# Fitting a minibinder to KIAA1798, swap by swap

How do you grip a surface made largely of loops, where prolines and other nonpolar groups sit among aspartates, histidines and exposed backbone? Covering the greasy parts is usually favorable, but a polar group stripped of its water needs a new partner. That is the problem this site on the KIAA1798 protein poses for an 81-residue minibinder. All structures and binding effects here are computed predictions, with no laboratory measurement behind them.

The target sequence: GSSGSSGVKPPHGFQKKMKLEVVDKRNPMFIRVATVADTDDHRVKVHFDGWNNCYDYWIDADSPDIHPVGWCSKTGHPLQPPLSPLELMEASEHGGCSTPGSGPSSG

The starting binder: MSDEEALAELFRLLAAGDYDGLARFFRERASPSQKRFLLRRLRADREFAENAPYPSEELRRRVVRKYERAIEAAERVLAEQ

Predicted starting complex, target first:
């Protein structure tokens, strides 16, 4: 008999280091290269390649926001490359990882 | 409503599984050109998901079903016209 503890593998089948093509929540017209950074029974942790890890987040494995590799090529949607170092510096200066904007409403 | 805002709303409703909200959004908020654009996008995404290398067949089927339900809701709104 086993020792009573079994390794639980996620039923969805994603594993760390798998590549994804993921909708950018800030700009849903953009699809970006991402990597599975971690997994849960029902979720994956998304890391956008070349971006700060503060953009990492958990999402359900069956979410329509995440796609297997090849999605952009098949659908004809442009795939965004990782940001250049200059673009990353500029994004950080202007709120890349800052508070998500829960301040006062509307102009 | 901009095309970016319309896509964001579509994806939010789809991720939440809120197909009644998606139908209402199509009927009340999306322009005629946006309805066509969003439906074309849903159909393309569904087609990709059908053939995509998901790590499990159950996962692929669940994703495809979400798109199918969204397409059905959208098509019902269009058929009302």
């Amino acid at each position: 008999g086993s020792s009573g503890s079994s390794g639980v593998k996620p039923p969805h089948g994603f594993q760390k280091k798998m590549k994804l093509e993921v909708v950018d929540k800030r700009n849903p017209m953009f699809i970006r290269v991402a990597t599975v950074a971690d997994t849960d029974d029902h979720r994956v942790k998304v890391h956008f390649d070349g971006w700060n890890n503060c953009y990492d987040y958990w999402i359900d494995a069956d979410s329509p926001d995440i796609h297997p590799v090849g999605w952009c090529s098949k659908t004809g949607h442009p795939l965004q490359p990782p940001l250049s170092p200059l673009e990353l510096m500029e994004a950080s200066e202007h709120g890349g990882c800052s508070t998500p904007g829960s301040g006062p409403s509307s102009g | 409503m901009s095309d970016e805002e319309a896509l964001a709303e579509l994806f939010r409703l789809l991720a939440a599984g809120d197909y009644d909200g998606l139908a209402r959004f199509f009927r009340e908020r999306a322009s005629p050109s946006q309805k066509r654009f969003l439906l074309r996008r849903l159909r393309a995404d569904r087609e990709f998901a059908e053939n995509a290398p998901y790590p499990s067949e159950e996962l692929r089927r669940r994703v495809v079903r979400k798109y199918e339900r969204a397409i059905e809701a959208a098509e019902r709104v269009l058929a009302e016209q």

In the starting model, the binder's first helix lies against target Val23, Pro28, Met29 and Pro64. Its third helix meets the region around target Trp71, the following loop passes over target Pro68, Gly13 and Phe14, and its fourth helix faces target Asp62. Each candidate applies one or two script-chosen swaps to the best design so far.

## P53E

P53E versus the starting design: predicted binding is equivalent. The binder's loop residue Pro53 rests on target Pro68, which glutamate only grazes, while binder Arg41 picks up contact with target His77. The proline ring seems dispensable here, but the swap is not kept.

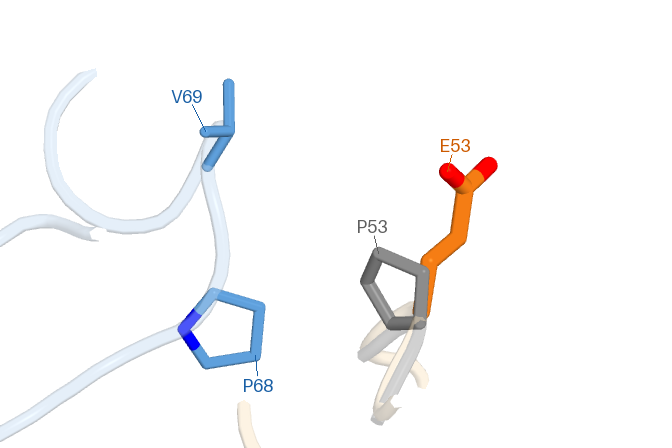
P53E beside target Pro68 and Val69, with the old side chain in gray, the new one in orange and target residues in blue. Each close-up shows one of several predicted models, with close polar atoms joined by dashes; the text goes by what most predictions agree on, which may be fewer bonds.

## A30V/R41K

What A30V/R41K produces is essentially unaltered predicted binding. Binder position 30, in a loop, has no lasting contact as alanine or valine. In the third helix, Arg41 skims target Ile31, Trp71 and His77, and lysine loses even that. Little was there to lose, and the starting design stays.

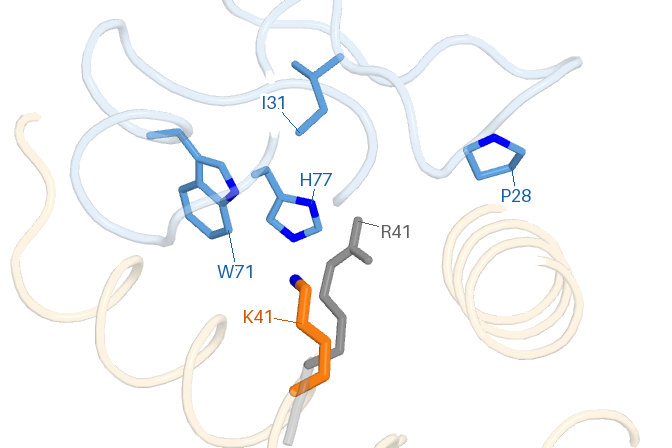
R41K with target Pro28, Ile31, Trp71 and His77.

## K66E

The binder bearing K66E is predicted to fall far below the starting design. Lys66, in the fourth helix, forms a salt bridge with target Asp62 and a hydrogen bond to its backbone. With glutamate, the binder cannot be placed reliably. Repulsion between neighboring carboxylates is a likely reason, and lysine stays.

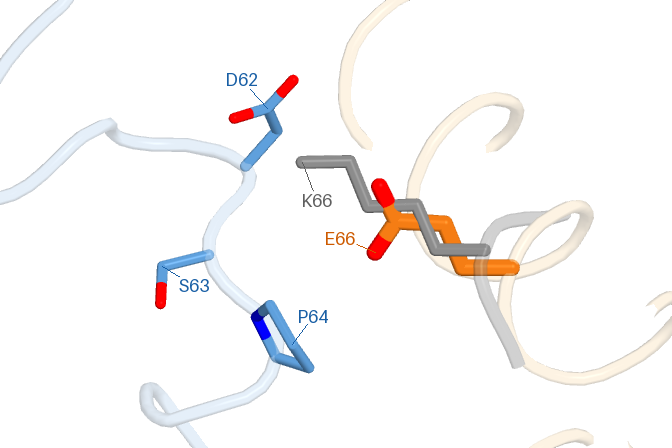
K66E with target Asp62, Ser63 and Pro64.

## E4N

For the E4N variant, predicted binding is stronger than that of the starting design. Glu4, in the first helix, simply leans on target Met29. Asparagine nestles against target Asn27, Pro28 and Met29, hydrogen bonding to Asn27 and the backbone of Met29. An amide can both donate and accept hydrogen bonds, which plausibly suits this loop. This becomes the best design so far.

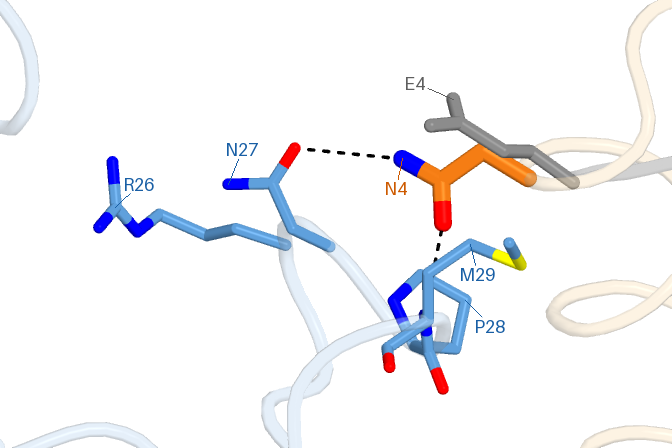
E4N with target Arg26, Asn27, Pro28 and Met29.

## A49R

A49R against the best design so far: a predicted tie. Ala49, in the third helix, hardly reaches target Trp71. Arginine lies against target His67 and hydrogen bonds to it and to the backbone of target Pro64 and Ile66. Binder Asp45 also bonds to His67, while binder Arg41 stops packing against target His77. The cost of desolvating and ordering an arginine may cancel the gains, and alanine stays.

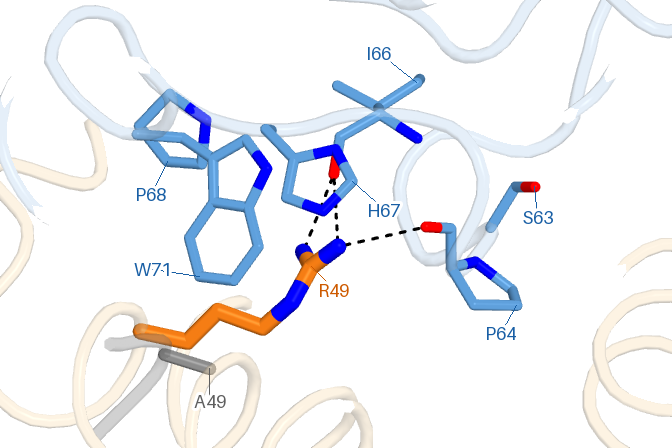
A49R with target Pro64, Ile66, His67 and Trp71.

## R41F/P55A

R41F/P55A produces much weaker predicted binding. Binder Arg41 had been hydrogen bonding to target His77, and the binder's loop residue Pro55 had covered target Gly13 and Phe14. The variant has no trustworthy bound arrangement to inspect. Since lysine was tolerated at 41, suspicion falls on the lost proline or the added ring, but neither is isolated. Both swaps are dropped.

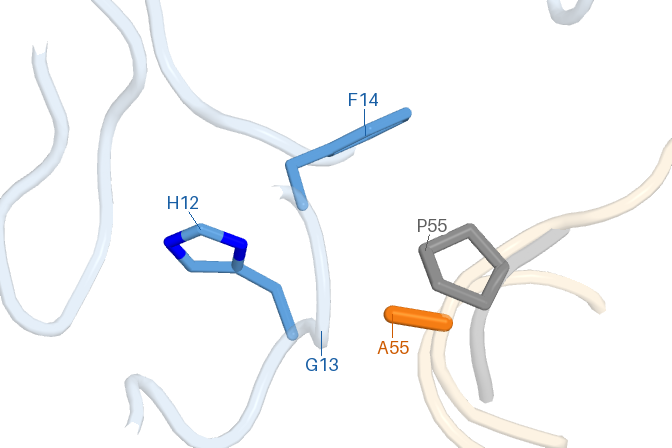
P55A, laid onto the earlier design's pose, with target His12, Gly13 and Phe14.

## F11Q/K66I

The binder bearing F11Q/K66I performs like the best design so far in the predictions and is set aside. Phe11, in the first helix, touches target Val23 and Pro28. Glutamine keeps Val23 and hydrogen bonds to target Asp65 and the backbone of Pro64. Binder Ile66 gives up lysine's bonds to target Asp62. Unless glutamine is compensating, this suggests K66E suffered more from its negative charge than from the missing salt bridge.

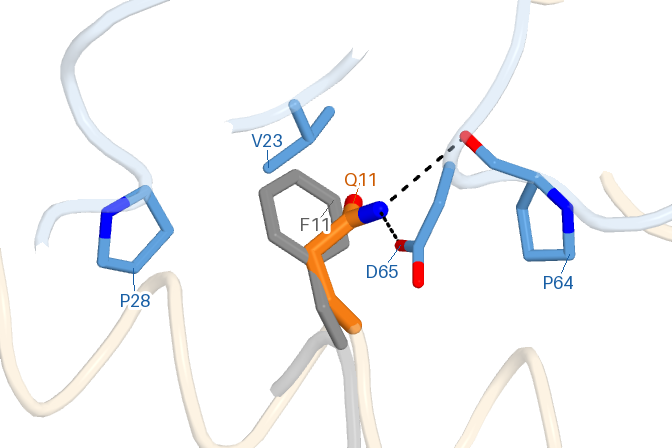
F11Q with target Val23, Pro28, Pro64 and Asp65.

## R62M

For the R62M variant, computed binding is on par with the best design so far. The binder's Arg62, in the fourth helix, lies against the target's Asp62, and methionine does likewise. A long neutral chain apparently serves as well as a positive one. Arginine remains.

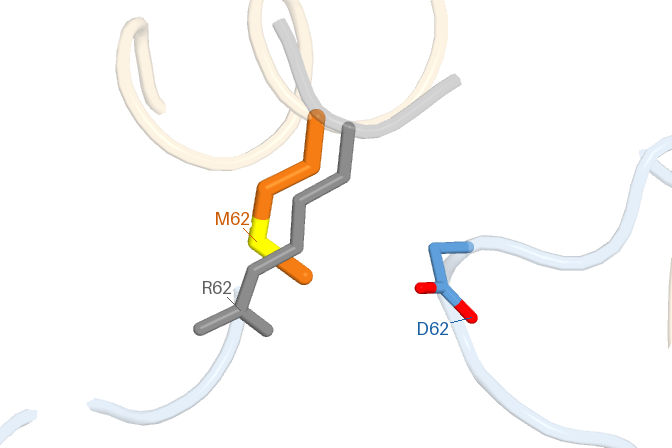
R62M on the binder, with target Asp62.

## L7M/R41W

L7M/R41W compared with the best design so far: no real predicted difference. In the first helix, Leu7 contacts target Pro28 and Met29, while methionine keeps only Pro28. Binder Trp41 loses arginine's hydrogen bond to target His77 but sits against both His77 and Trp71. The pair is not kept, though it shows an aromatic can fit at 41, pointing more suspicion at P55A.

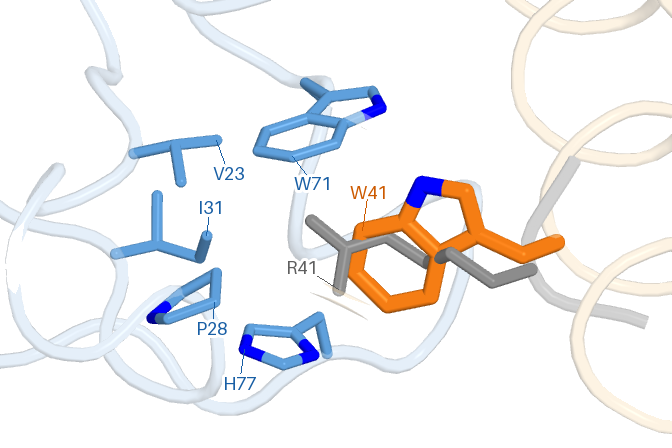
R41W with target Ile31, Trp71 and His77.

## A8V

What A8V produces is about the same modelled binding. Alanine and valine at this first-helix position both meet target Pro28. The extra methyl groups find no new partner, and the swap is left behind.

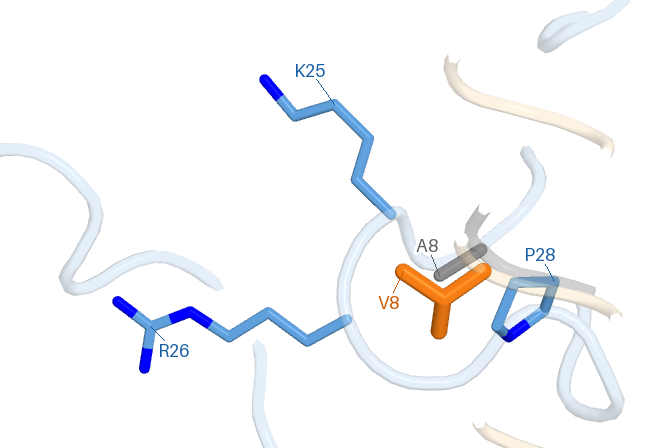
A8V with target Lys25, Arg26 and Pro28.

## N4M/L59I

The binder bearing N4M/L59I is predicted to outperform the best design so far by a wide margin. Binder Met4 gives up asparagine's hydrogen bonds and touches only target Met29. In the fourth helix, Ile59 keeps leucine's contacts with target Ala61 and Asp62 and trades target Phe14 for His12. Binder Leu7 and Phe48 lose target Met29 and Gly70, respectively.

These contacts do not explain so large a gain, and neither swap can claim it alone. Both are carried forward.

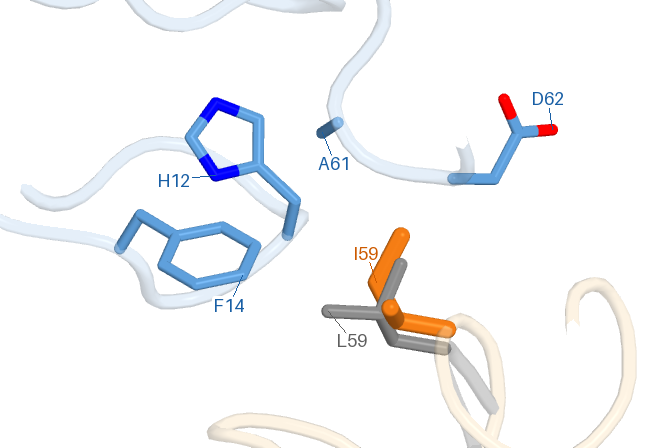
L59I with target His12, Phe14, Ala61 and Asp62.

## A15Y/D45L

For the A15Y/D45L variant, predicted binding is far weaker than that of the best design so far. Ala15, in the first helix, had just brushed target Pro64 and Asp65, and Asp45, in the third, had rested on target Trp71. No dependable complex emerges. Crowding from tyrosine, loss of the carboxylate, or both could be responsible, and the pair is discarded.

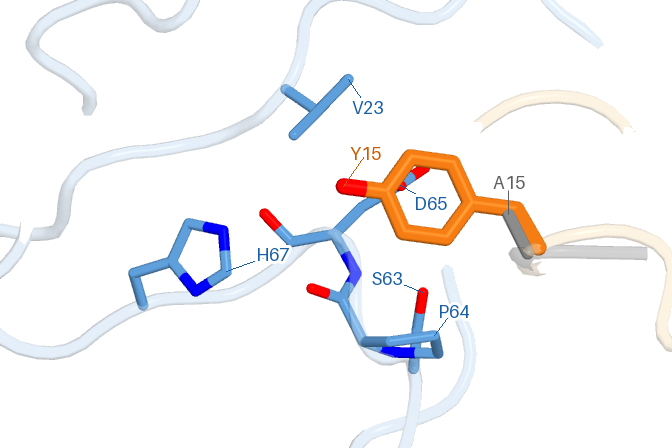
A15Y, laid onto the earlier design's pose, with target Val23, Pro64, Asp65 and His67.

## A49V

A49V versus the best design so far: computed binding is equivalent. Binder Ala49 now sits against target Trp71, as does valine. Elsewhere, binder Lys66 gains contact with target Pro64, and binder Ser56 loses a hydrogen bond to the backbone of target His12. With arginine also tolerated, position 49 looks permissive. Alanine stays.

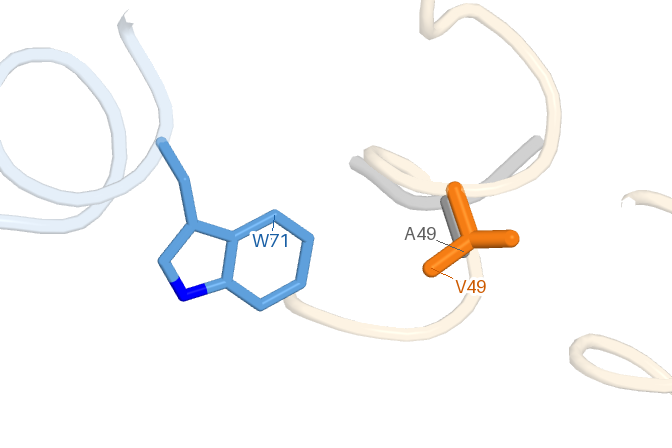
A49V with target Trp71.

## F11N/E47D

F11N/E47D leaves expected binding about where it was. Binder Asn11 retains phenylalanine's contacts with target Val23 and Pro28 and hydrogen bonds to the Pro28 backbone. Position 47, in the third helix, has no consistent partner either way. Among other shifts, binder Asp45 gains a hydrogen bond to target Trp71. As with glutamine, polar bonding may offset the lost ring at 11. Neither swap is kept.

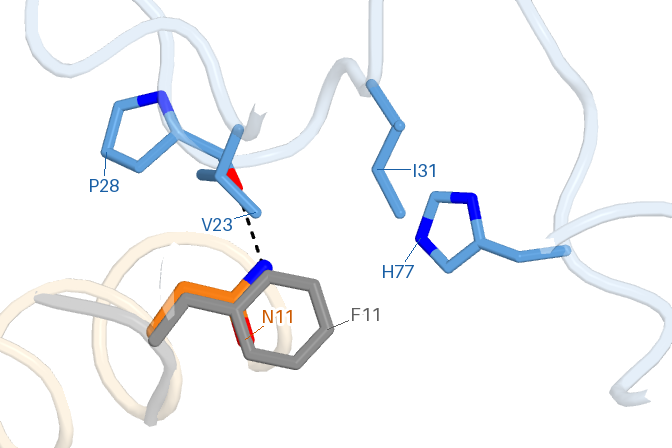
F11N with target Val23, Pro28, Ile31 and His77.

## D45L/Y67A

The binder bearing D45L/Y67A badly underperforms the best design so far in the predictions. Binder Leu45 still meets target Trp71, but trimming Tyr67 in the fourth helix removes its contact with target Pro64. Binder Phe11 loses target Val23, and binder Phe48 shifts from target Thr75 toward Pro68 and Gly70. D45L has now appeared in two large losses, though uncovering Pro64 could also explain this one. The pair is dropped.

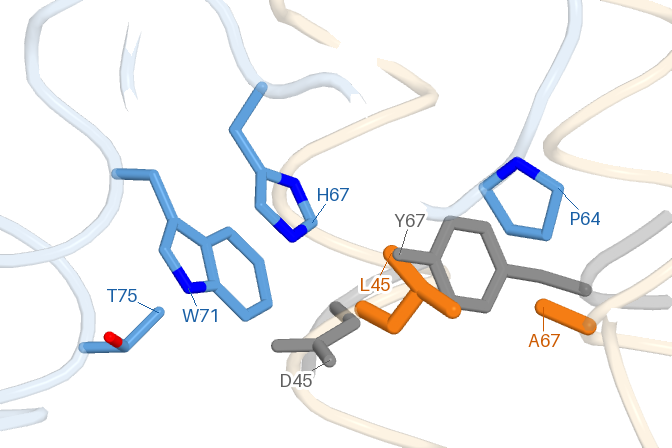
D45L/Y67A with target Pro64, His67, Trp71 and Thr75.

## A15Y/Y67W

For the A15Y/Y67W variant, modelled binding is much weaker than that of the best design so far. Binder Tyr15 presses against target Pro64 and Asp65, which alanine scarcely reached, and binder Trp67 keeps tyrosine's contact with Pro64. The contacts alone do not account for the loss, though two enlarged side chains may crowd the same proline. Neither goes forward.

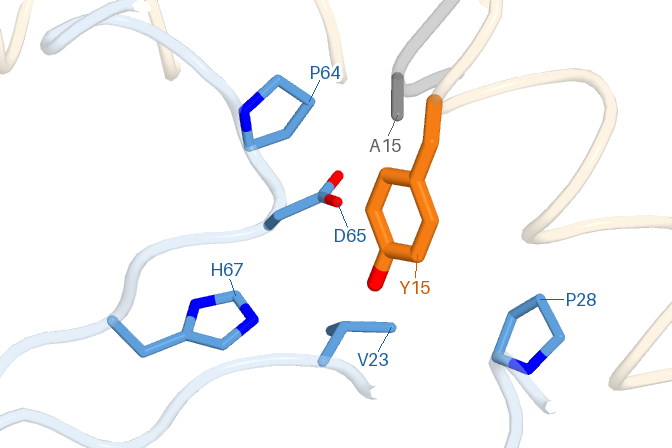
A15Y with target Val23, Pro28, Pro64, Asp65 and His67.

## A8G/R41M

A8G/R41M against the best design so far: predicted binding is better. Binder Gly8 retains only a trace of alanine's contact with target Pro28 and Met29. Binder Met41 stays against target His77 without arginine's hydrogen bond. Nearby, binder Leu7 and Phe11 both gain His77, and Phe11 also reaches target Trp71, although binder Ser56 loses its bond to target His12.

Less bulk at 8 and a neutral chain at 41 may let the first helix settle more snugly. Their contributions cannot be separated, and both are carried forward.

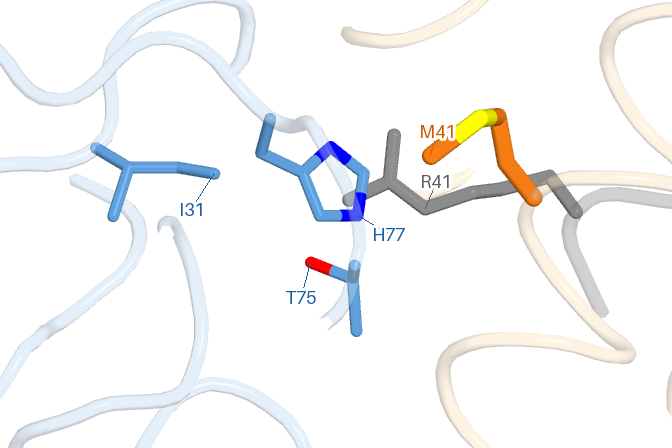
R41M with target Ile31, Thr75 and His77.

## F48M/Y54L

What F48M/Y54L produces is far weaker predicted binding. Phe48, in the third helix, had spread across target His67, Pro68, Gly70, Trp71, Lys74 and Thr75, while the binder's loop residue Tyr54 covered Pro68. Without these rings, the model finds no convincing placement. Flat aromatic faces often suit proline and tryptophan, so one or both probably matter here. The pair is rejected.

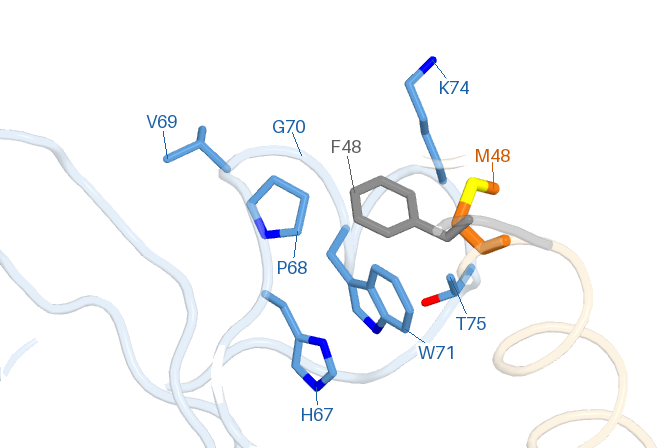
F48M with target His67, Pro68, Gly70, Trp71, Lys74 and Thr75.

## M4I/G8F

The binder bearing M4I/G8F is predicted to trail the best design so far by a long way. Binder Met4 now spans target Met29 and Pro78, whereas isoleucine reaches only Met29. Binder Phe8 meets target Pro28, which glycine merely grazed, and binder Lys66 loses target Pro64. Valine was tolerated at 8, but a ring may prop the helix away, and the shorter reach at 4 could also contribute. Neither swap is kept.

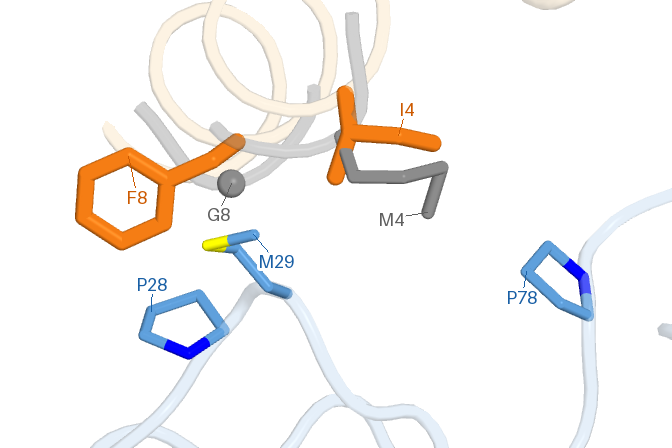
M4I/G8F with target Pro28, Met29 and Pro78.

## The final design: E4M/A8G/R41M/L59I

The best design overall is the A8G/R41M candidate, which inherits Met4 and Ile59. It is predicted to bind far better than the start, and its interface is modelled with confidence.

Its sequence: MSDMEALGELFRLLAAGDYDGLARFFRERASPSQKRFLLRMLRADREFAENAPYPSEEIRRRVVRKYERAIEAAERVLAEQ

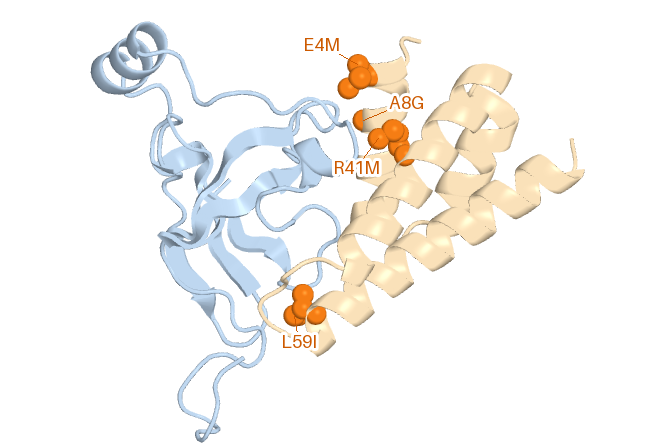
The whole final complex, with the target in pale blue, the binder in pale orange and the side chains changed by E4M/A8G/R41M/L59I as orange spheres.

## What this target wants from a binder

The predictions favor an aromatic center. Binder Phe48 covers the target surface around Pro68 and Trp71, with binder Tyr54 on Pro68 and binder Tyr67 on target Pro64. Beside them, binder Asp45 hydrogen bonds to target Trp71 and His77, and binder Pro55 caps target Gly13 and Phe14. Every candidate that altered one of these five binder residues fared far worse. All were double swaps, so keeping them is prudent even though none is individually shown to be essential.

Around that center, the predictions favor mostly nonpolar side chains: binder Met4 against target Met29 and Pro78 together with binder Ile59 by target His12, and binder Gly8 together with Met41, which lies on target His77. Asparagine at binder position 4 also improves on glutamate, the only gain traced to a single swap. Facing target Asp62, binder positions 62 and 66 appear to accept positive or neutral side chains. Binder positions 49 and 53 are forgiving, and 11 accepts amides in the pairs tried.

The clearest thing to avoid is negative charge at binder position 66. Large rings at binder positions 8 and 15 also look risky, with the same caution about paired swaps. Extra hydrogen bonds alone do not reliably improve predicted binding on this surface, so judge each swap by how the whole interface responds.